# Swapping nanobody side chains against a DUF924 protein

The target is a DUF924 domain-containing protein from Pseudomonadota.

Target sequence: MAAYEDARADKMEQWKQQPESALALAILFDQFPRNMFRGSPRSFESDGLARDVAAQALDHDFDRQLSPEQRQFFYLPFMHSENLNDQKRCVDLYEKLGDEFASDFARQHHDIIERFGRFPHRNQVLGRDTTLEEAEFLKDHAGF

Starting nanobody, numbered sequentially along its chain: EVQLVESGGGLVQAGGSLRLSCVASGITIGDAILAWYRQPPGNERDWVATIVNEKILYADSVKGRFTVSRDNAKNTLYLQMNSLEPEDTATYYCWDIQRDIWGQGTLVTVSS

A model of the two together, with the target as the first chain:
Amino acid sequence: MAAYEDARADKMEQWKQQPESALALAILFDQFPRNMFRGSPRSFESDGLARDVAAQALDHDFDRQLSPEQRQFFYLPFMHSENLNDQKRCVDLYEKLGDEFASDFARQHHDIIERFGRFPHRNQVLGRDTTLEEAEFLKDHAGF
Amino acid sequence: EVQLVESGGGLVQAGGSLRLSCVASGITIGDAILAWYRQPPGNERDWVATIVNEKILYADSVKGRFTVSRDNAKNTLYLQMNSLEPEDTATYYCWDIQRDIWGQGTLVTVSS
């Protein structure tokens, strides 16, 4: 916990300056909370920090210095965003990667945010009331 | 099928050393993004170190005392732990980040 909390407090700023360390930091913010705090709003608490690291890394073309499988972890923070512009960015990034399955997955996330402005799957965990349209959607989309 | 199996944990006196192993099957360890995590008794898991390609990043609390290495011939990731302190007591886990697969962990107990 101390290492994760140190990163959240911006104590690891120098990690953003190289591709491998920036990737590790993005993973720490995007993936670690989802694994450790499953079923809690804390699962999403560092998503903004993950996007910030990823955006800075992309400004320096760090993703291109990594394998296609590794670079996707710079793109996942945008796929997890409830902001439509971030979703559009994510689709563009995955389409340039050239993996049709991953691109289709990114488009599915984009389409959900375009339609609802949020991920209905998160409503229960975040204490948000599910609309009738979202409830109908969830019948056919139990999760990813 | 990908599996990660940690071993090498045990009881050690403060100031002592242990080497943990994470043996992988179903992947080539040299191509993987791997991490060591630890869970102290009664607490949540916390990050120890991550290896991406040839770059190894450490949490400040272990930097200089812990060393990650890998042996591609044995498909094994190592965590060499020196100058152990009671605060290092935890179950240590190996994590394949790309596949989101964890080992079952190995317990390290550091007595004062």

The structures and binding outcomes here are all computed predictions, with no laboratory measurements behind them.

Trial 1 makes the swap V52→S in the nanobody's CDR2 loop, and it is predicted to weaken binding greatly. The valine rests against E20, on a helix of the target, whereas the serine variant cannot be placed reliably on the target at all. Although glutamate has a charged tip, its stem is hydrocarbon, and a small polar serine probably covers that stem less well than valine does. The starting design stays.

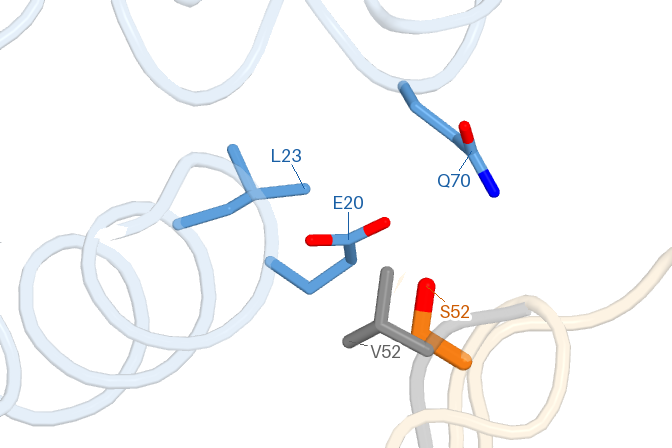
V52→S laid onto the earlier pose near target E20, L23 and Q70, with the old side chain in gray, the new one in orange and the target's residues in blue. Here and below, any dashes link polar atoms that lie close in one sampled model; the text counts only contacts that most of the models share.

Trial 2 tries D100→E in CDR3, and computed binding goes down. The aspartate only grazes the target's N35, and the longer glutamate grazes the target's Q31 instead. The charge is unchanged, and such faint contacts do not explain the loss. The swap is dropped.

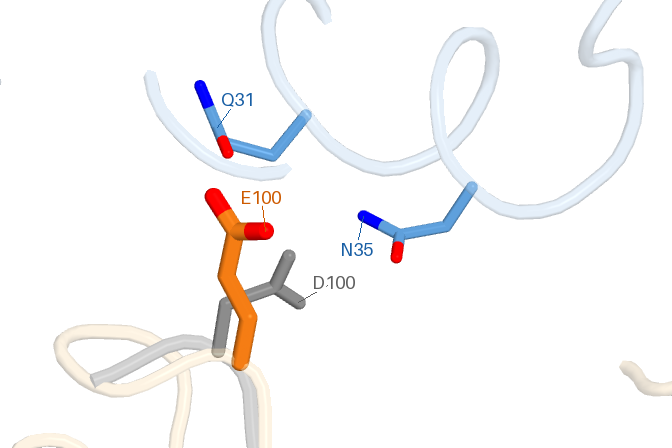
D100→E, shown with target Q31 and N35.

Trial 3 pairs T50→N with L57→F, both in CDR2. The modelled interaction gets much weaker. Before the swaps, T50 sits against the target's A24, and L57 fits among target W15, S21 and A24; afterwards, no dependable binding arrangement emerges. A polar amide may suit the alanine's methyl group poorly, or a rigid ring may crowd the leucine's spot, but the pair cannot separate these possibilities. Neither swap is kept.

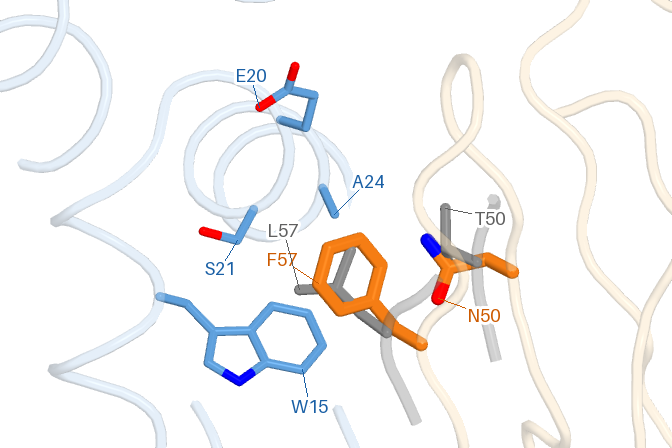
T50→N and L57→F beside target W15, E20, S21 and A24.

Trial 4 combines A32→M in CDR1 with D100→N in CDR3, and the pair is predicted to strengthen binding. Position 32 has no lasting contact with the target as either residue, and position 100 brushes the target's N35 both before and after. Asparagine keeps aspartate's shape, sheds its charge and can donate hydrogen bonds as well as accept them, which could suit a neighbouring amide. Still, the contacts show no clear cause, and either swap may be responsible. Both enter the best design so far.

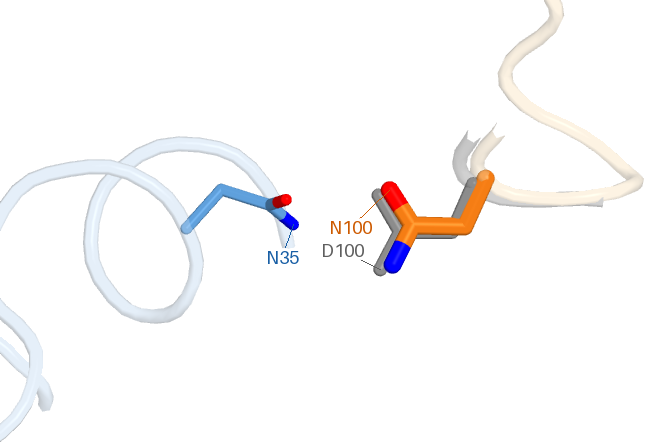
D100→N next to the target's N35.

In trial 5, the CDR3 swap I97→L is predicted to diminish binding. Isoleucine touches both I27 and F73 on the target's helices, while leucine keeps only I27. Elsewhere, the nanobody's W47 gains contact with target M12, and its T50 loses target A24. Moving the side chain's branch point thus seems to alter the fit well beyond position 97, even with size and hydrophobicity preserved. The isoleucine remains.

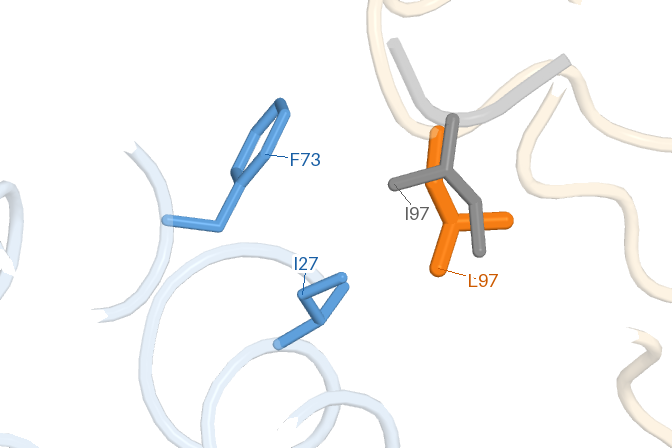
I97→L with target I27 and F73.

Trial 6 introduces I33→W in CDR1, and computed binding goes down sharply. The isoleucine nestles against target I27, Q70 and F73, but with tryptophan the nanobody has no convincing position on the target. A largely hydrophobic patch does not necessarily have spare room, and the broad double ring is probably too big for this one. The swap is discarded.

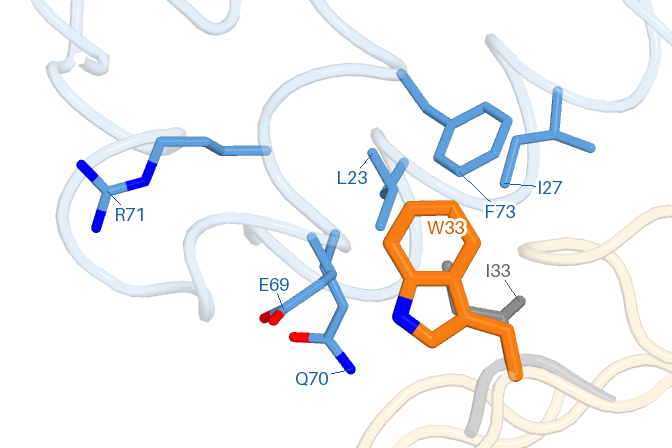
I33→W overlaid on the earlier pose among target L23, I27, E69, Q70, R71 and F73.

Trial 7 brings together D31→H in CDR1 and N53→T in CDR2, a combination predicted to be very damaging. Both original residues hydrogen-bond to the target's Q70, with D31 using its backbone. The variant's placement is too uncertain to read new contacts from it. Histidine still has a backbone to offer but might shift the loop, while threonine might hold its hydroxyl in the wrong place for that glutamine. Both swaps are left behind.

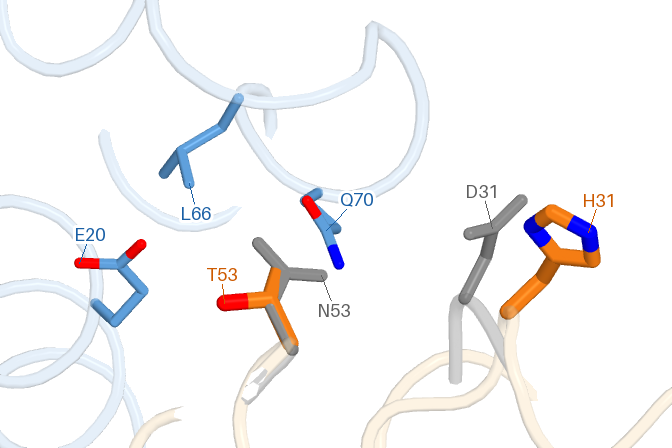
D31→H and N53→T set onto the earlier pose, with target E20, L66 and Q70.

Trial 8 tests N53→S alone, and the modelled interaction gets weaker. Serine preserves the hydrogen bond to the target's Q70, yet the nanobody's W47 loses target L28 and its T50 loses target A24. One reading is that the shorter side chain reaches its partner only if the nanobody shifts, loosening the packing elsewhere. Asparagine stays.

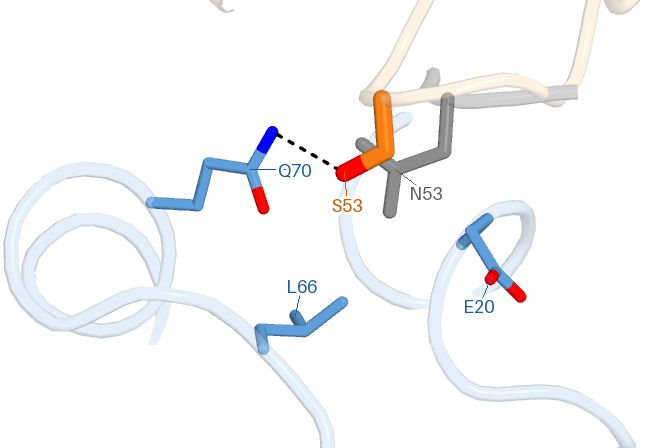
N53→S alongside target E20, L66 and Q70.

Trial 9 makes L57→A in CDR2 and I97→L in CDR3. Together they are predicted to weaken binding severely. L57 had covered target W15, S21 and A24, and I97 had spanned target I27 and F73; the variant gives no trustworthy complex. Since I97→L alone costs less, trimming position 57 to a methyl group probably adds to the harm by leaving a gap beside the target's tryptophan. The best design so far is unchanged.

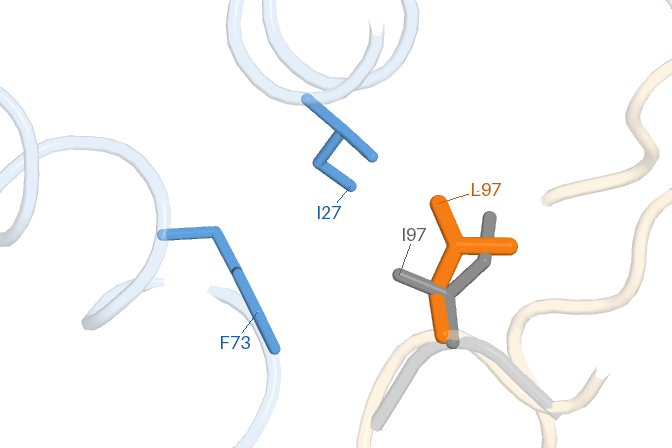
I97→L superimposed on the earlier pose beside target I27 and F73.

With K55→H in CDR2 and Q98→F in CDR3, trial 10 sends computed binding far down. The lysine hydrogen-bonds to Q18, in a target loop, and lies along target E20, while Q98 leans on target F73. How the variant would sit is unresolved. Histidine is shorter than lysine and mostly neutral, so it may lack both the reach and the attraction to glutamate, though the phenylalanine could also be to blame. Neither is carried forward.

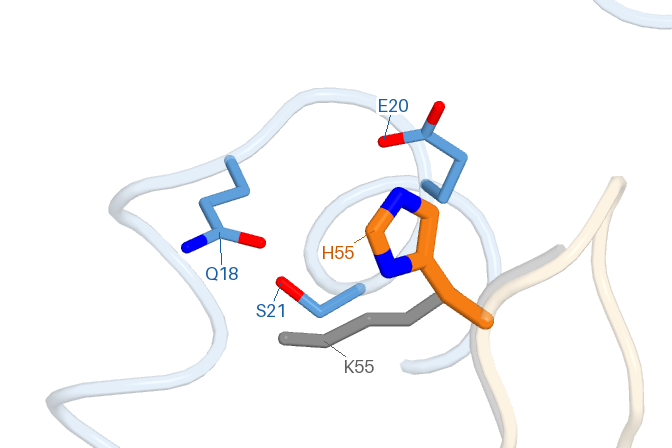
K55→H laid onto the earlier pose near target Q18, E20 and S21.

Trial 11 changes adjacent CDR3 residues, I97→L and Q98→F, and is predicted to diminish binding greatly. Both original side chains meet the target's F73, and I97 also meets its I27. Setting one aromatic ring beside another can be favorable, but here no reliable bound structure results. The loss is larger than with I97→L alone, suggesting that phenylalanine fits poorly at position 98, at least next to leucine. The pair is set aside.

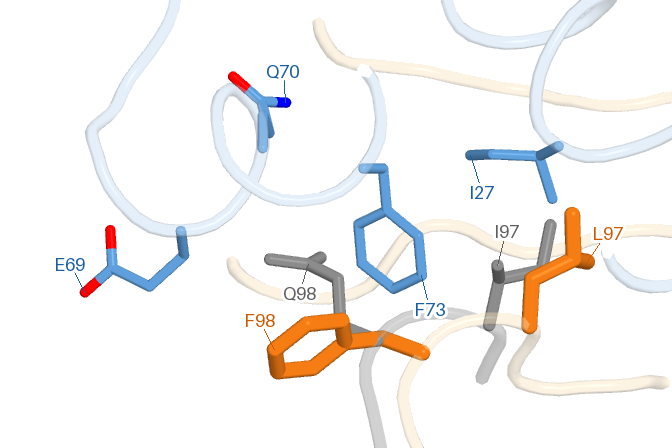
I97→L and Q98→F with target I27, E69, Q70 and F73.

Trial 12 makes the single CDR2 swap K55→L, and the modelled interaction gets far weaker. The variant has no well-defined seat on the target. Leucine offers hydrocarbon, as lysine's stem does, but its side chain can neither hydrogen-bond to target Q18 nor complement the negative charge of target E20. This points to lysine's long reach and charged tip as the useful features, which also fits the histidine result. K55 is retained.

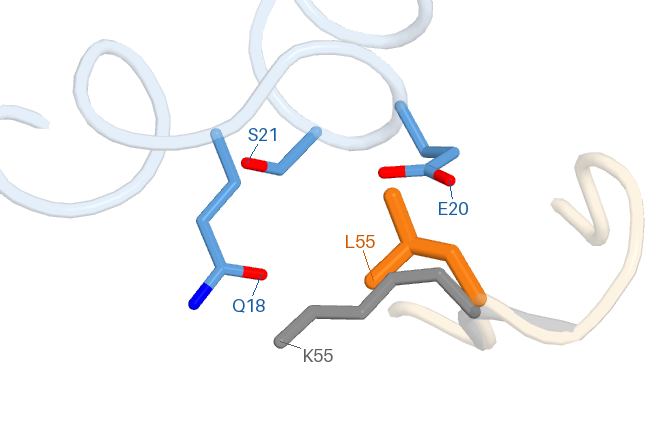
K55→L overlaid on the earlier pose, with target Q18, E20 and S21.

In trial 13, I33→T in CDR1 and N53→S in CDR2 are predicted to be highly damaging. The isoleucine's packing against target I27, Q70 and F73 and the asparagine's hydrogen bond to Q70 give way to an uncertain placement. N53→S is less costly by itself, so threonine likely contributes. It branches as isoleucine does, but it is smaller and brings a hydroxyl to a mostly oily patch. Both swaps are dropped.

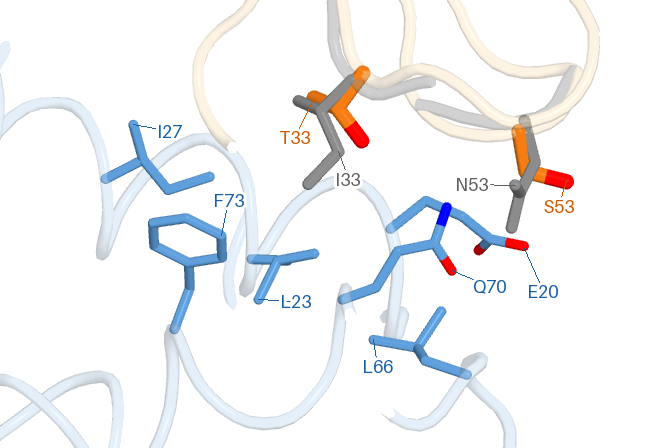
I33→T and N53→S placed on the earlier pose among target E20, L23, I27, L66, Q70 and F73.

Trial 14 enlarges two CDR2 side chains with V52→I and L57→Y. Computed binding goes down steeply. V52 had rested on target E20, and L57 on target W15, S21 and A24, but the new complex is too doubtful to assign contacts. Serine and alanine leave the target's helix backbone close to the surface, so there may be little give for extra bulk from either swap. Neither is adopted.

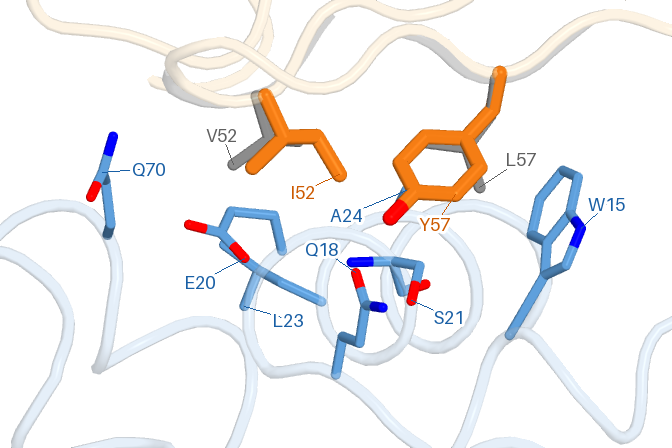
V52→I and L57→Y laid onto the earlier pose, with target W15, Q18, E20, S21, L23, A24 and Q70.

Trial 15 pairs L57→V in CDR2 with I97→P in CDR3, and this is predicted to boost binding. Valine holds on to target W15 and S21 but gives up A24. Proline keeps target I27 and loses F73, while the nanobody's nearby W95 gains contact with I27. Leucine at position 97 also loses the target's F73, with the opposite outcome, so that contact alone cannot decide the matter. Proline may stiffen the loop in a useful shape, or valine may offer a snugger hydrophobic fit. Neither is tested alone, and both join the best design so far.

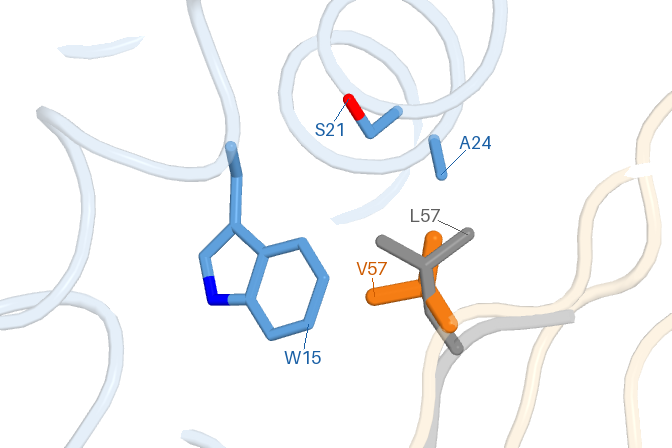
L57→V beside target W15, S21 and A24.

Trial 16 tries D31→S in CDR1 with V52→I in CDR2, which is predicted to weaken binding by a wide margin. Beforehand, the backbone of D31 hydrogen-bonds to target Q70 and V52 touches target E20; afterwards, the nanobody's position is unclear. V52→I again accompanies a large loss, hinting that even an extra carbon is unwelcome, but a disturbed CDR1 could equally explain this result. The swaps are not kept.

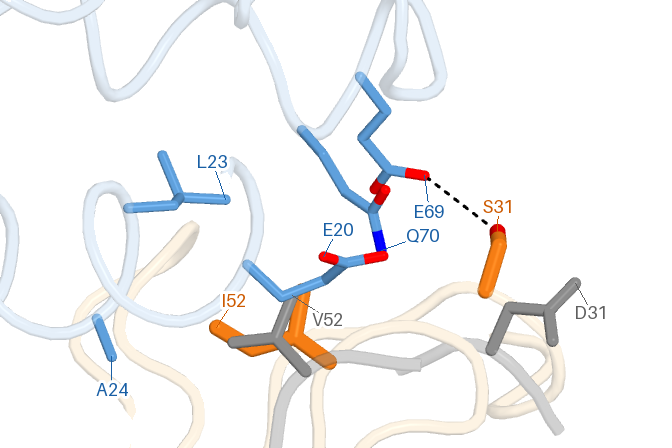
D31→S and V52→I near target E20, L23, A24, E69 and Q70.

Trial 17 makes Y58→P in CDR2, and the modelled interaction gets stronger. Tyrosine only skims the target's W15, whereas proline settles against it, and the nanobody's K55 now reaches that tryptophan too. Proline rings often pack well on aromatic side chains, and the restricted backbone may also help orient the neighbouring residues. The swap is kept.

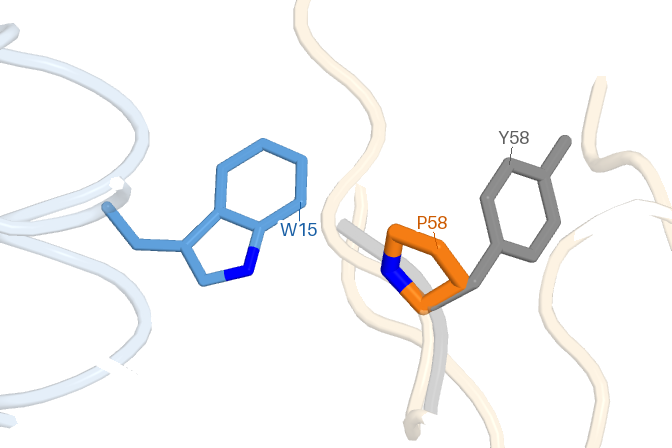
Y58→P next to the target's W15.

The best design overall carries A32→M, L57→V, Y58→P, I97→P and D100→N, and it is predicted to bind far more strongly than the starting nanobody. Its interface is modelled with confidence. In this final model, the nanobody's N100 hydrogen-bonds to target N35 and its V57 touches target A24, although neither contact is evident when those swaps first appear.

Final sequence: EVQLVESGGGLVQAGGSLRLSCVASGITIGDMILAWYRQPPGNERDWVATIVNEKIVPADSVKGRFTVSRDNAKNTLYLQMNSLEPEDTATYYCWDPQRNIWGQGTLVTVSS

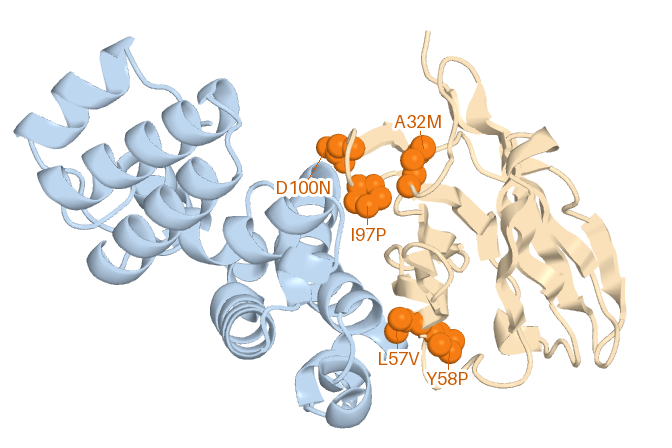
The whole final complex, with the target in pale blue, the nanobody in pale orange and the side chains that differ from the start as orange spheres.

Against this target, the predictions favor compact, mostly hydrophobic side chains on the helical surface. In the nanobody, that means isoleucine at 33 against target L23, I27, Q70 and F73, valine at 52 against target E20 and A24, and valine at 57 with proline at 58 against target W15. The nanobody's W95 and P97 cover target I27, though the evidence for P97 is shared with V57.

The favored polar residues have the reach to meet the target's amides: lysine at 55 for target Q18, asparagine at 53 and the backbone of 31 for target Q70 and, less certainly, asparagine at 100 for target N35. The nanobody's framework also carries much of the interface, although no trial tests it. Its D46 hydrogen-bonds to the backbone of target M1 through Y4, while its Y37, R45, W47 and W102 between them cover target M12, L28, F32 and M36.

The predictions argue most directly against tryptophan at 33, serine at 52 or 53, leucine at 55 or 97, and glutamate at 100. Paired swaps also cast doubt on threonine at 33, isoleucine at 52, alanine or aromatic rings at 57, and phenylalanine at 98. Overall, they favor a close fit with the existing hydrogen bonds intact over added aromatic bulk.